This post follows a nanobody designed against an LppA-like lipoprotein (the sequence may be one domain of it).

Target sequence: MSTPGPNDPLPVKARQDAQDWAQHMTEYMAQTAGVTLDPGSVEPFFSDCVGKHDEVREDGRYKLSYAVYSSAAREQHPEAVRKIRTMLEQQGFKIDGYREDIDGKVDTILDASQASSRYLVTVETTKGGLLAFSVRTPCLMPPTPTGAPH

Starting nanobody: QVQLVESGGGLVQAGGSLRLSCTASGRTPNIIAVAWFRQAPGKERDRVSAIYWISGRTWYHDSVKGRFTISRDNAKNTVYLQMNSLKPEDTAVYYCAALELFNFDDEEHYQYWGQGTQVTVSS

Here is the predicted structure of the unmutated complex.
């Protein structure tokens, strides 16, 4: 029923915990699809949360974008993405965009989101023929420093 | 969907050691992390230690760092907490808990909990 307002508290997650989640999520998707990820291609990127007036808070809030690639052959991409789509739907994700390769003329693309939390997933064929797995977190707040009593 | 079974609690003298075990069954591929929590009478439940399934990264509360070691057995779906140099302050019910991959709550909430095992450290 309620939608978070702009001043609602942000979800709390340590940066390293967000990265552990992203690693597990992309591996889970790859296992679902029957493809292997290249661990050397992992690229985590932490960025600022920008408000609607381009403001940036200095309280440690962040977003994580995490990408990793598979060298699975392009002809495998439509089936791989169909399996991932089915799994994400079963886990309650909304499919925001979907396109399959038609005779090698278009790239395969899957965009999905978890509606209540705004976590985003993208799986797509790159121009180089790789299959890219990307996840993005919403704006998150790191926890209070561990040196303080709880 | 995931069941956690703890064992290994008991009565031990200060300075002694215990090893707690937590065995997971069910849909374990969805588990990102396993943690041990403890709750002493009149106190809030605190996270003691955690281990992340794929990365292997561990975490320890400052009050147990250097004394407790969390580990896992890859073949048995089992997580261990080795507790050394036990103090009376470590007396509590210890709970094993698991964090699911598809948990998108505002807070980090562990979805699956064991029944708890009592650890009592006598002087």

Every structure and every change in binding described here was computed, not measured at the bench. Residues are numbered sequentially along each chain as shown.

## Step 1: positions 57 and 106

Does a double mutation, R to K at position 57 with D to E at position 106, weaken or strengthen the binder's association with the target? R57 sits in CDR2, the second of the nanobody's three binding loops. It lies against the target's Q16 and forms salt bridges with the target's D17 and D20. D106, in CDR3, only grazes the target's P11 and V12.

It weakens it, and the predicted drop is large, so the starting design remains the incumbent, the best design so far. The model finds no reliable placement for either new side chain. Lysine keeps the positive charge but has a smaller charged group, which may serve two acids less well. Since the mutations came together, neither can be blamed alone.

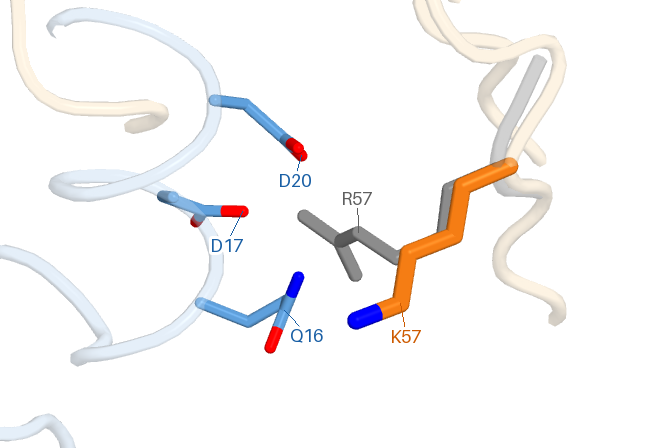
R to K at position 57, laid onto the earlier design's pose near target residues Q16, D17 and D20, with the old side chain in gray, the new one in orange and the target in blue. These views use one predicted model apiece and draw its polar contacts as dashes; some don't hold up in repeat predictions, and the text doesn't count them.

## Step 2: position 102

F102, in CDR3, nestles among the target's M25, Y28, Q91 and F93, a largely greasy patch. If it mutates from F to T, does the binder gain or lose affinity relative to the incumbent?

It loses affinity, by a wide margin in the prediction, and the incumbent stays. No trustworthy set of contacts emerges for the threonine. The likely reason is that a small, partly polar side chain can't fill the space of an aromatic ring.

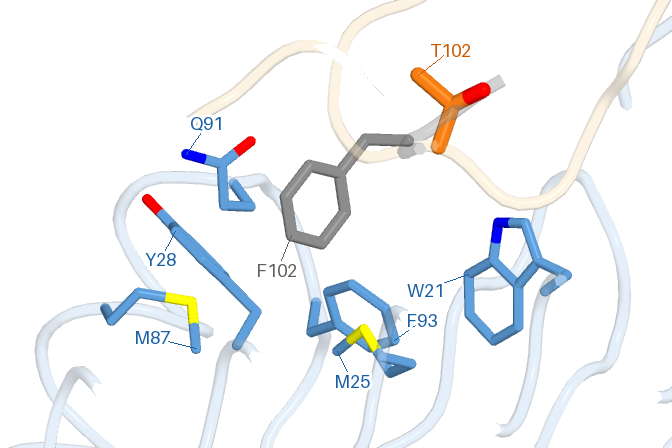
F to T at position 102, with target residues W21, M25, Y28, M87, Q91 and F93.

## Step 3: position 52

True or false: Y to R at position 52 would cost the binder some of its binding to the target? Y52 is in CDR2, where it hydrogen-bonds to the target's D17 and rests against the target's D20.

True; a large loss is predicted, and the mutation is dropped. The modelled interface is too uncertain to show what R52 touches. On charge alone, arginine should suit two neighboring acids, so the contacts don't explain the result. Perhaps tyrosine's flat ring matters here as well as its polar group.

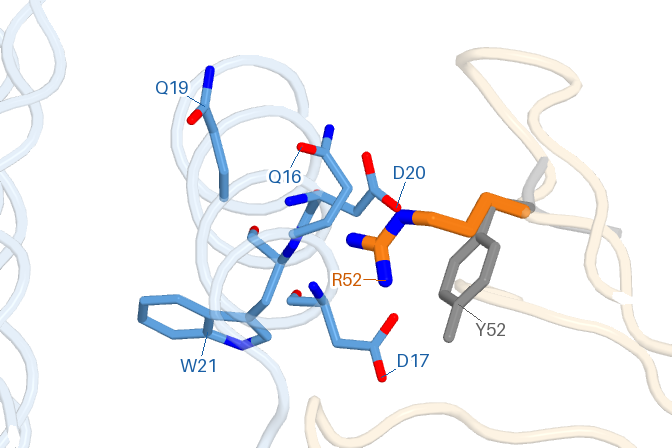
Y to R at position 52, laid onto the earlier design's pose, with target residues Q16, D17, Q19, D20 and W21.

## Step 4: positions 52 and 55

Now Y52 becomes E while its CDR2 neighbor S55 becomes G. The old tyrosine bonds to the target's D17 and touches D20; the old serine hydrogen-bonds to D20. Does the pair weaken or strengthen the association?

It weakens it, again with a large predicted penalty, and the incumbent is unchanged. Neither new residue gets a dependable position. Glutamate would bring negative charge toward two target acids, which probably repels, while glycine has no side chain with which to bond to D20. How much each mutation contributes can't be told from this step.

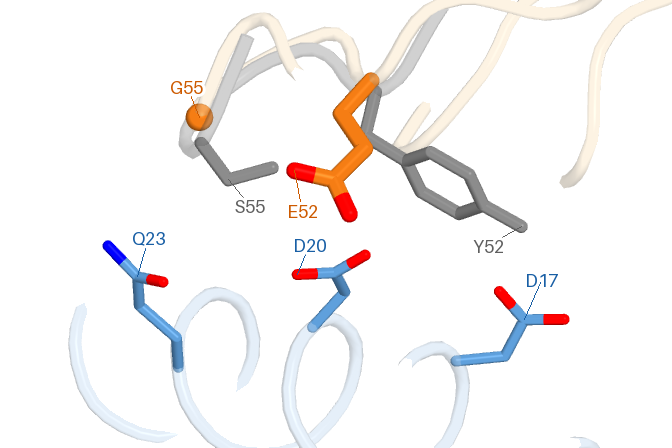
Y to E at position 52 and S to G at position 55, laid onto the earlier design's pose, with target residues D17, D20 and Q23.

## Step 5: position 101

L101, in CDR3, sits against the target's H24, M25 and Y28, and its backbone hydrogen-bonds to the target's W21. Would L to N here mean a gain or a loss of affinity against the incumbent?

A loss, and a large one by prediction; the leucine stays. The model can't place the asparagine with any confidence. Asparagine is close to leucine in size but polar, so the likely problem is giving up a greasy contact.

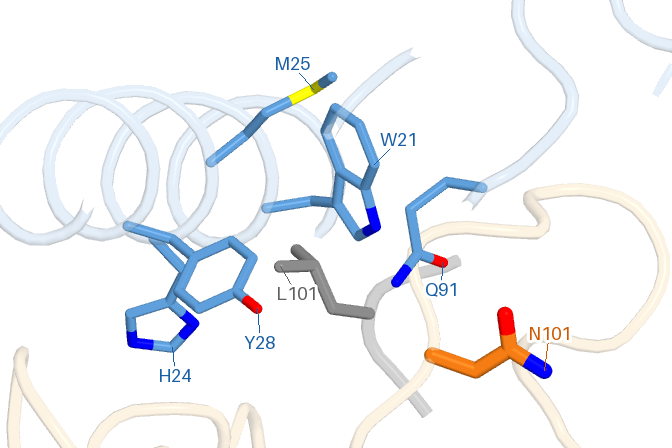
L to N at position 101, with target residues W21, H24, M25, Y28 and Q91.

## Step 6: position 55

True or false: S to K at position 55, taken alone, would cost the binder some of its binding? In the incumbent, this CDR2 serine hydrogen-bonds to the target's D20.

True, with binding predicted to fall far below the incumbent's, which is kept. The lysine's contacts can't be read with any certainty. Its positive charge ought to like D20, so the more probable trouble is size: a long side chain now stands where a very small one did.

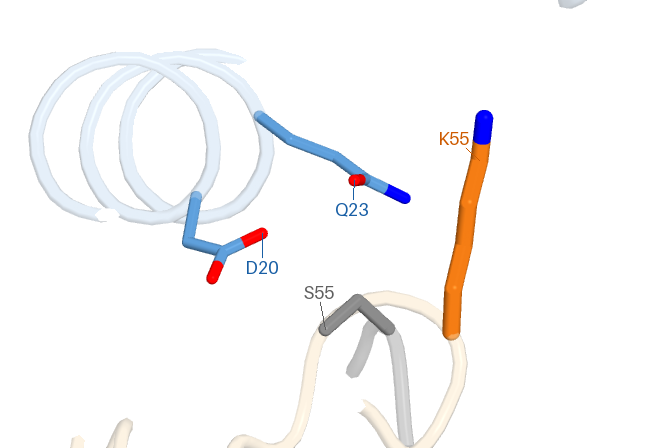
S to K at position 55, laid onto the earlier design's pose, with target residues D20 and Q23.

## Step 7: position 102 again

Does F to Y at position 102 weaken or strengthen the association? The ring would remain, with a hydroxyl added, in the patch formed by the target's M25, Y28, Q91 and F93.

It weakens it, and the predicted loss is large even for so small a mutation. The incumbent holds, and the tyrosine has no settled pose to examine. The added hydroxyl may be unwelcome in mostly greasy surroundings, which would fit with the failure of the partly polar threonine.

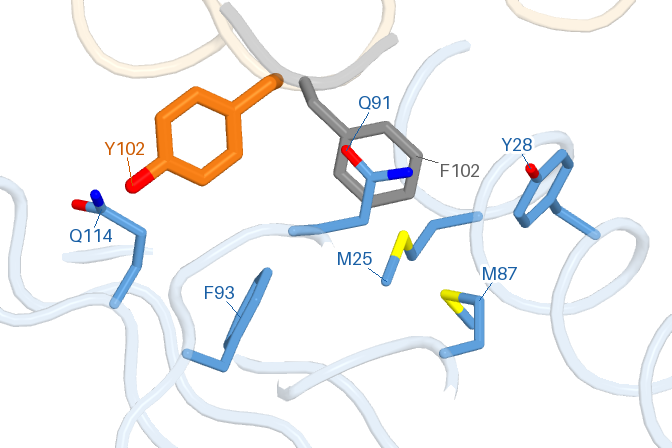
F to Y at position 102, laid onto the earlier design's pose, with target residues M25, Y28, M87, Q91, F93 and Q114.

## Step 8: positions 32 and 103

Two mutations arrive together: I to L at position 32 in CDR1, and N to K at position 103 in CDR3. I32 leans on the target's W21 and H24, while N103 has no steady contact with the target. Is affinity gained or lost relative to the incumbent?

It is gained, according to the prediction, and this double mutant becomes the new incumbent. L32 touches the same two residues as before, and K103 still has no lasting contact. The listed contacts therefore don't explain the improvement, nor do they show which mutation deserves the credit.

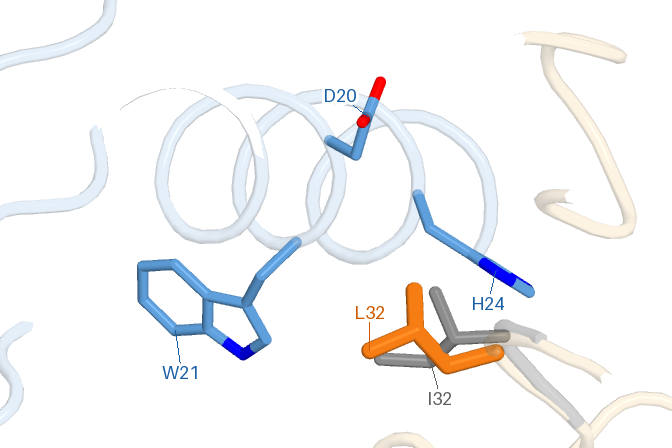
I to L at position 32, with target residues D20, W21 and H24.

## Step 9: position 32

True or false: L to P at position 32 would cost the binder some of its binding? The incumbent's leucine rests on the target's W21 and H24.

True, and the predicted cost is large, so L32 stays. The proline still meets W21 and H24, but the whole pose shifts. L101 picks up a backbone hydrogen bond to W21 and packs against it, and F104 gains contact with S117. In exchange, R57 loses its hydrogen bond to Q16, and F104 loses both its backbone hydrogen bond to K13 and its packing there. Proline's rigidity may be what disturbs the loop.

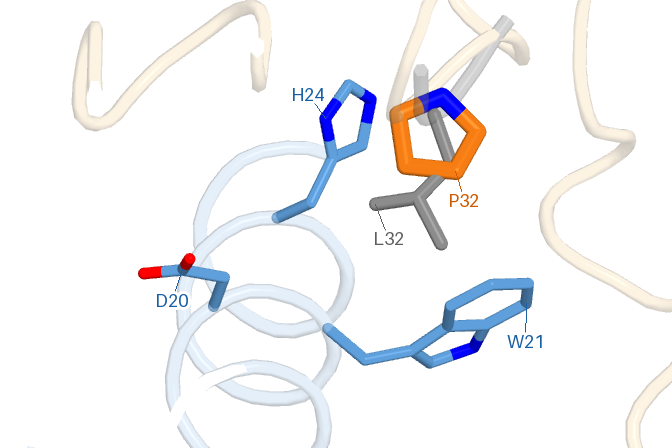
L to P at position 32, with target residues D20, W21 and H24.

## Step 10: position 104

F104, in CDR3, packs among the target's K13, D17, A18, W21 and Y119, and its backbone hydrogen-bonds to K13. Does F to V weaken or strengthen the association?

It weakens it, with a large predicted loss, and the incumbent is kept. V104 holds on to W21 alone. Nearby, D105 no longer packs on S117 and Y119, and R57 loses its hydrogen bond to Q16; Y52's new contact with H24 doesn't make up for this. Valine is probably too small to span what the phenylalanine covered.

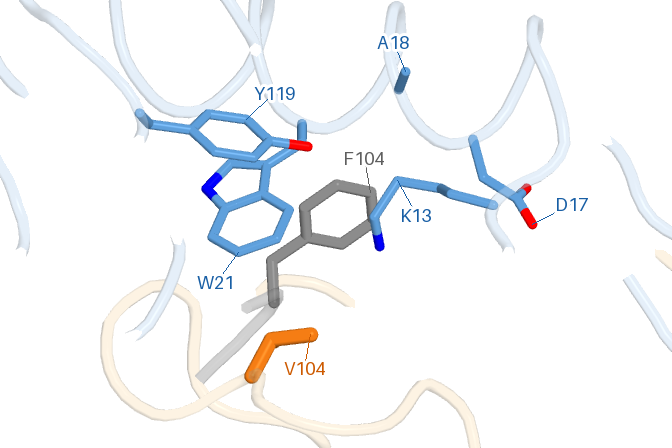
F to V at position 104, with target residues K13, D17, A18, W21 and Y119.

## Step 11: positions 101 and 102

What if L101 becomes I and F102 becomes G in the same design? L101 packs on the target's H24, M25 and Y28; F102 fills the patch made by M25, Y28, M87, Q91 and F93. Does the binder gain or lose affinity against the incumbent?

It loses affinity, heavily by prediction, and neither mutation is kept. The model gives no firm position for either residue. Glycine removes the aromatic side chain entirely, which is a plausible cause, but this step can't say whether isoleucine also does harm.

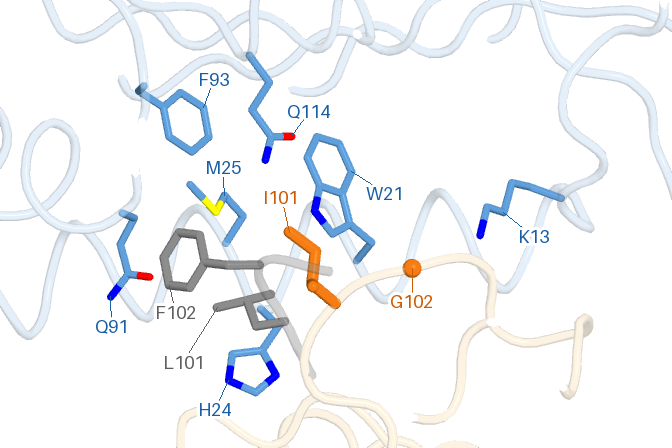
L to I at position 101 and F to G at position 102, laid onto the earlier design's pose, with target residues K13, W21, H24, M25, Q91, F93 and Q114.

## Step 12: positions 29 and 57

True or false: P to V at position 29, combined with R to I at position 57, would cost the binder some of its binding? P29, in CDR1, makes only slight contact with the target's Y28. R57 hydrogen-bonds to Q16, packs on Q16 and D20, and forms salt bridges with D17 and D20.

True; the predicted loss is large, and the incumbent survives. Neither V29 nor I57 keeps a steady contact with the target. Isoleucine carries no charge to offer the two acids, a likely contributor, though the pairing leaves the valine's share unknown.

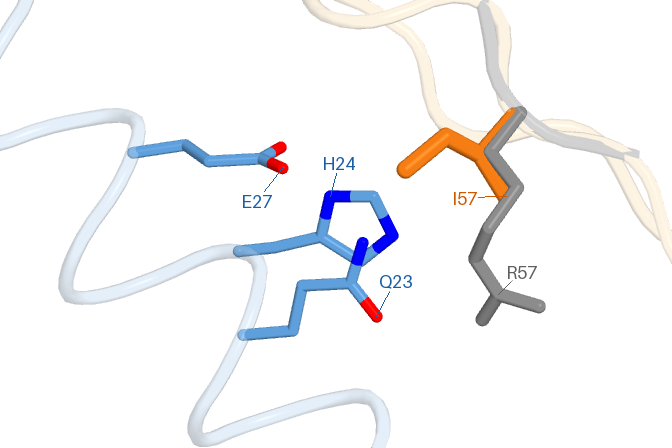
R to I at position 57, with the old binder laid onto the new pose, near target residues Q23, H24 and E27.

## Step 13: position 102 alone

Does F to G at position 102, this time without a partner, weaken or strengthen the association? At stake is the same ring, set among the target's M25, Y28, M87, Q91 and F93.

It weakens it, and the predicted loss is again large. F102 stays in the incumbent, and the glycine variant yields no dependable pose. This mutation is enough to do serious damage by itself, presumably because nothing is left to fill the greasy patch. Whether isoleucine at position 101 is tolerable remains open.

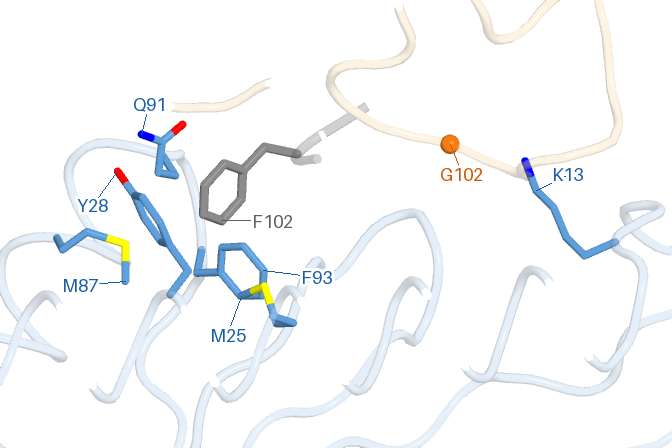
F to G at position 102, laid onto the earlier design's pose, with target residues K13, M25, Y28, M87, Q91 and F93.

## Step 14: position 53

W53, in CDR2, has only a marginal contact with the target's H24. Does W to R here bring a gain or a loss of affinity relative to the incumbent?

A gain, the prediction says, and R53 is carried forward in a new incumbent. The arginine touches H24 just as lightly, and R57 even loses its hydrogen bond to Q16, so the contacts don't account for the improvement. One possibility is that a charged side chain is simply more at ease than a greasy one where the target covers so little of it.

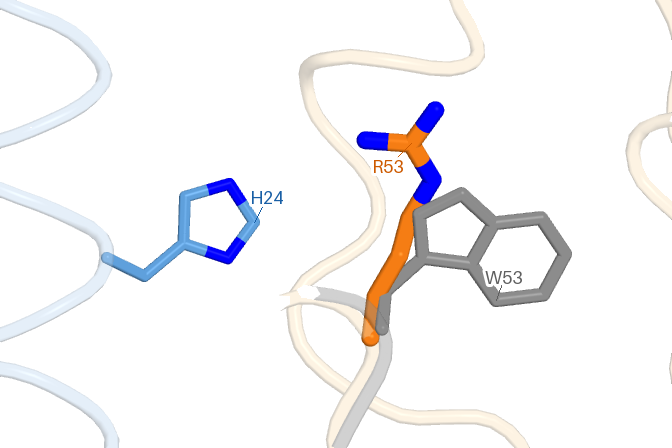
W to R at position 53, with target residue H24.

## Step 15: position 100

True or false: E to D at position 100 would cost the binder some of its binding? This CDR3 glutamate has no steady contact with the target.

False; binding is predicted to improve, and D100 joins the incumbent. The aspartate makes no steady contact either. It keeps the negative charge on a shorter side chain, but nothing in the contacts shows why that should help.

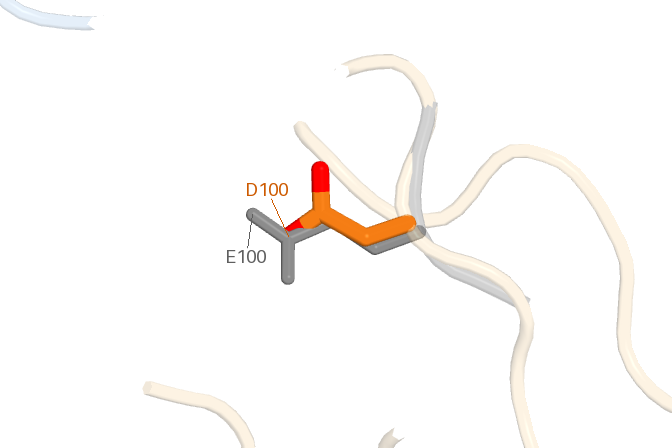
E to D at position 100, where no target residue lies close enough to be drawn.

## Step 16: position 101

Does L to W at position 101 weaken or strengthen the association? The leucine packs on the target's H24, M25 and Y28.

It weakens it, by a large predicted margin, and the incumbent keeps its leucine. The tryptophan's placement is too uncertain to interpret. It is greasy like leucine but much bulkier, so lack of room is the likeliest objection.

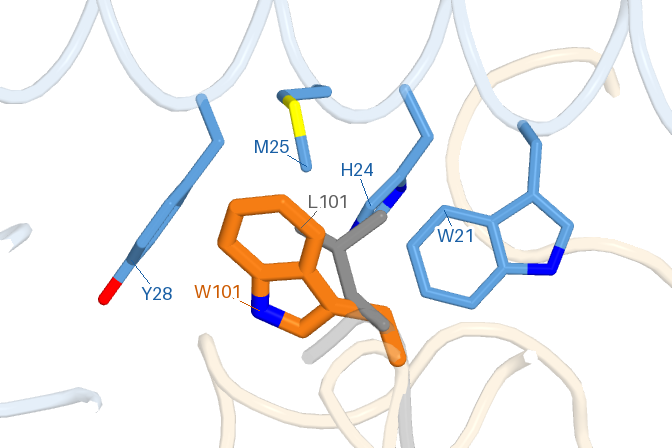
L to W at position 101, with target residues W21, H24, M25 and Y28.

## What this target wants

The best design overall is the one from step 15, which carries L32, R53, D100 and K103. It is predicted to bind far better than the starting nanobody, though whether it really binds is unknown.

Final design: QVQLVESGGGLVQAGGSLRLSCTASGRTPNILAVAWFRQAPGKERDRVSAIYRISGRTWYHDSVKGRFTISRDNAKNTVYLQMNSLKPEDTAVYYCAALDLFKFDDEEHYQYWGQGTQVTVSS

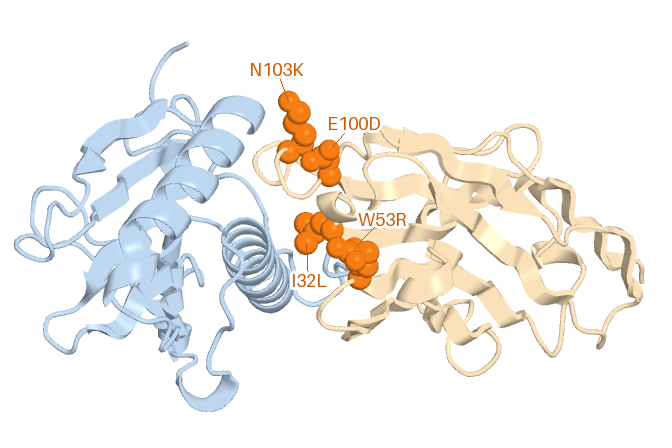
The whole final complex, with the target in pale blue, the binder in pale orange and the side chains that differ from the start as orange spheres.

The predictions favor a greasy, well-fitted CDR3. Position 102 wants phenylalanine for the patch around the target's M25, Y28, M87, Q91 and F93: threonine, tyrosine and glycine all fall far short. Position 101 favors leucine over polar asparagine or bulky tryptophan, with isoleucine untested on its own. Position 104 favors an aromatic ring over valine.

CDR2 faces the target's acids, D17 and D20. Here the predictions favor Y52, a small S55 and the positively charged R57. Positive charge alone is no passport, since arginine at 52 and lysine at 55 both fail. The evidence on R57 is softer, because both of its replacements came with a second mutation.

In CDR1, leucine at 32 serves well and proline is best avoided. The gains came where contact with the target is slight or absent, at 53 and 100, and from the joint mutation of 32 and 103. So the predictions favor leaving the packed core alone and exploring its edges, even where the contacts can't yet say why that works.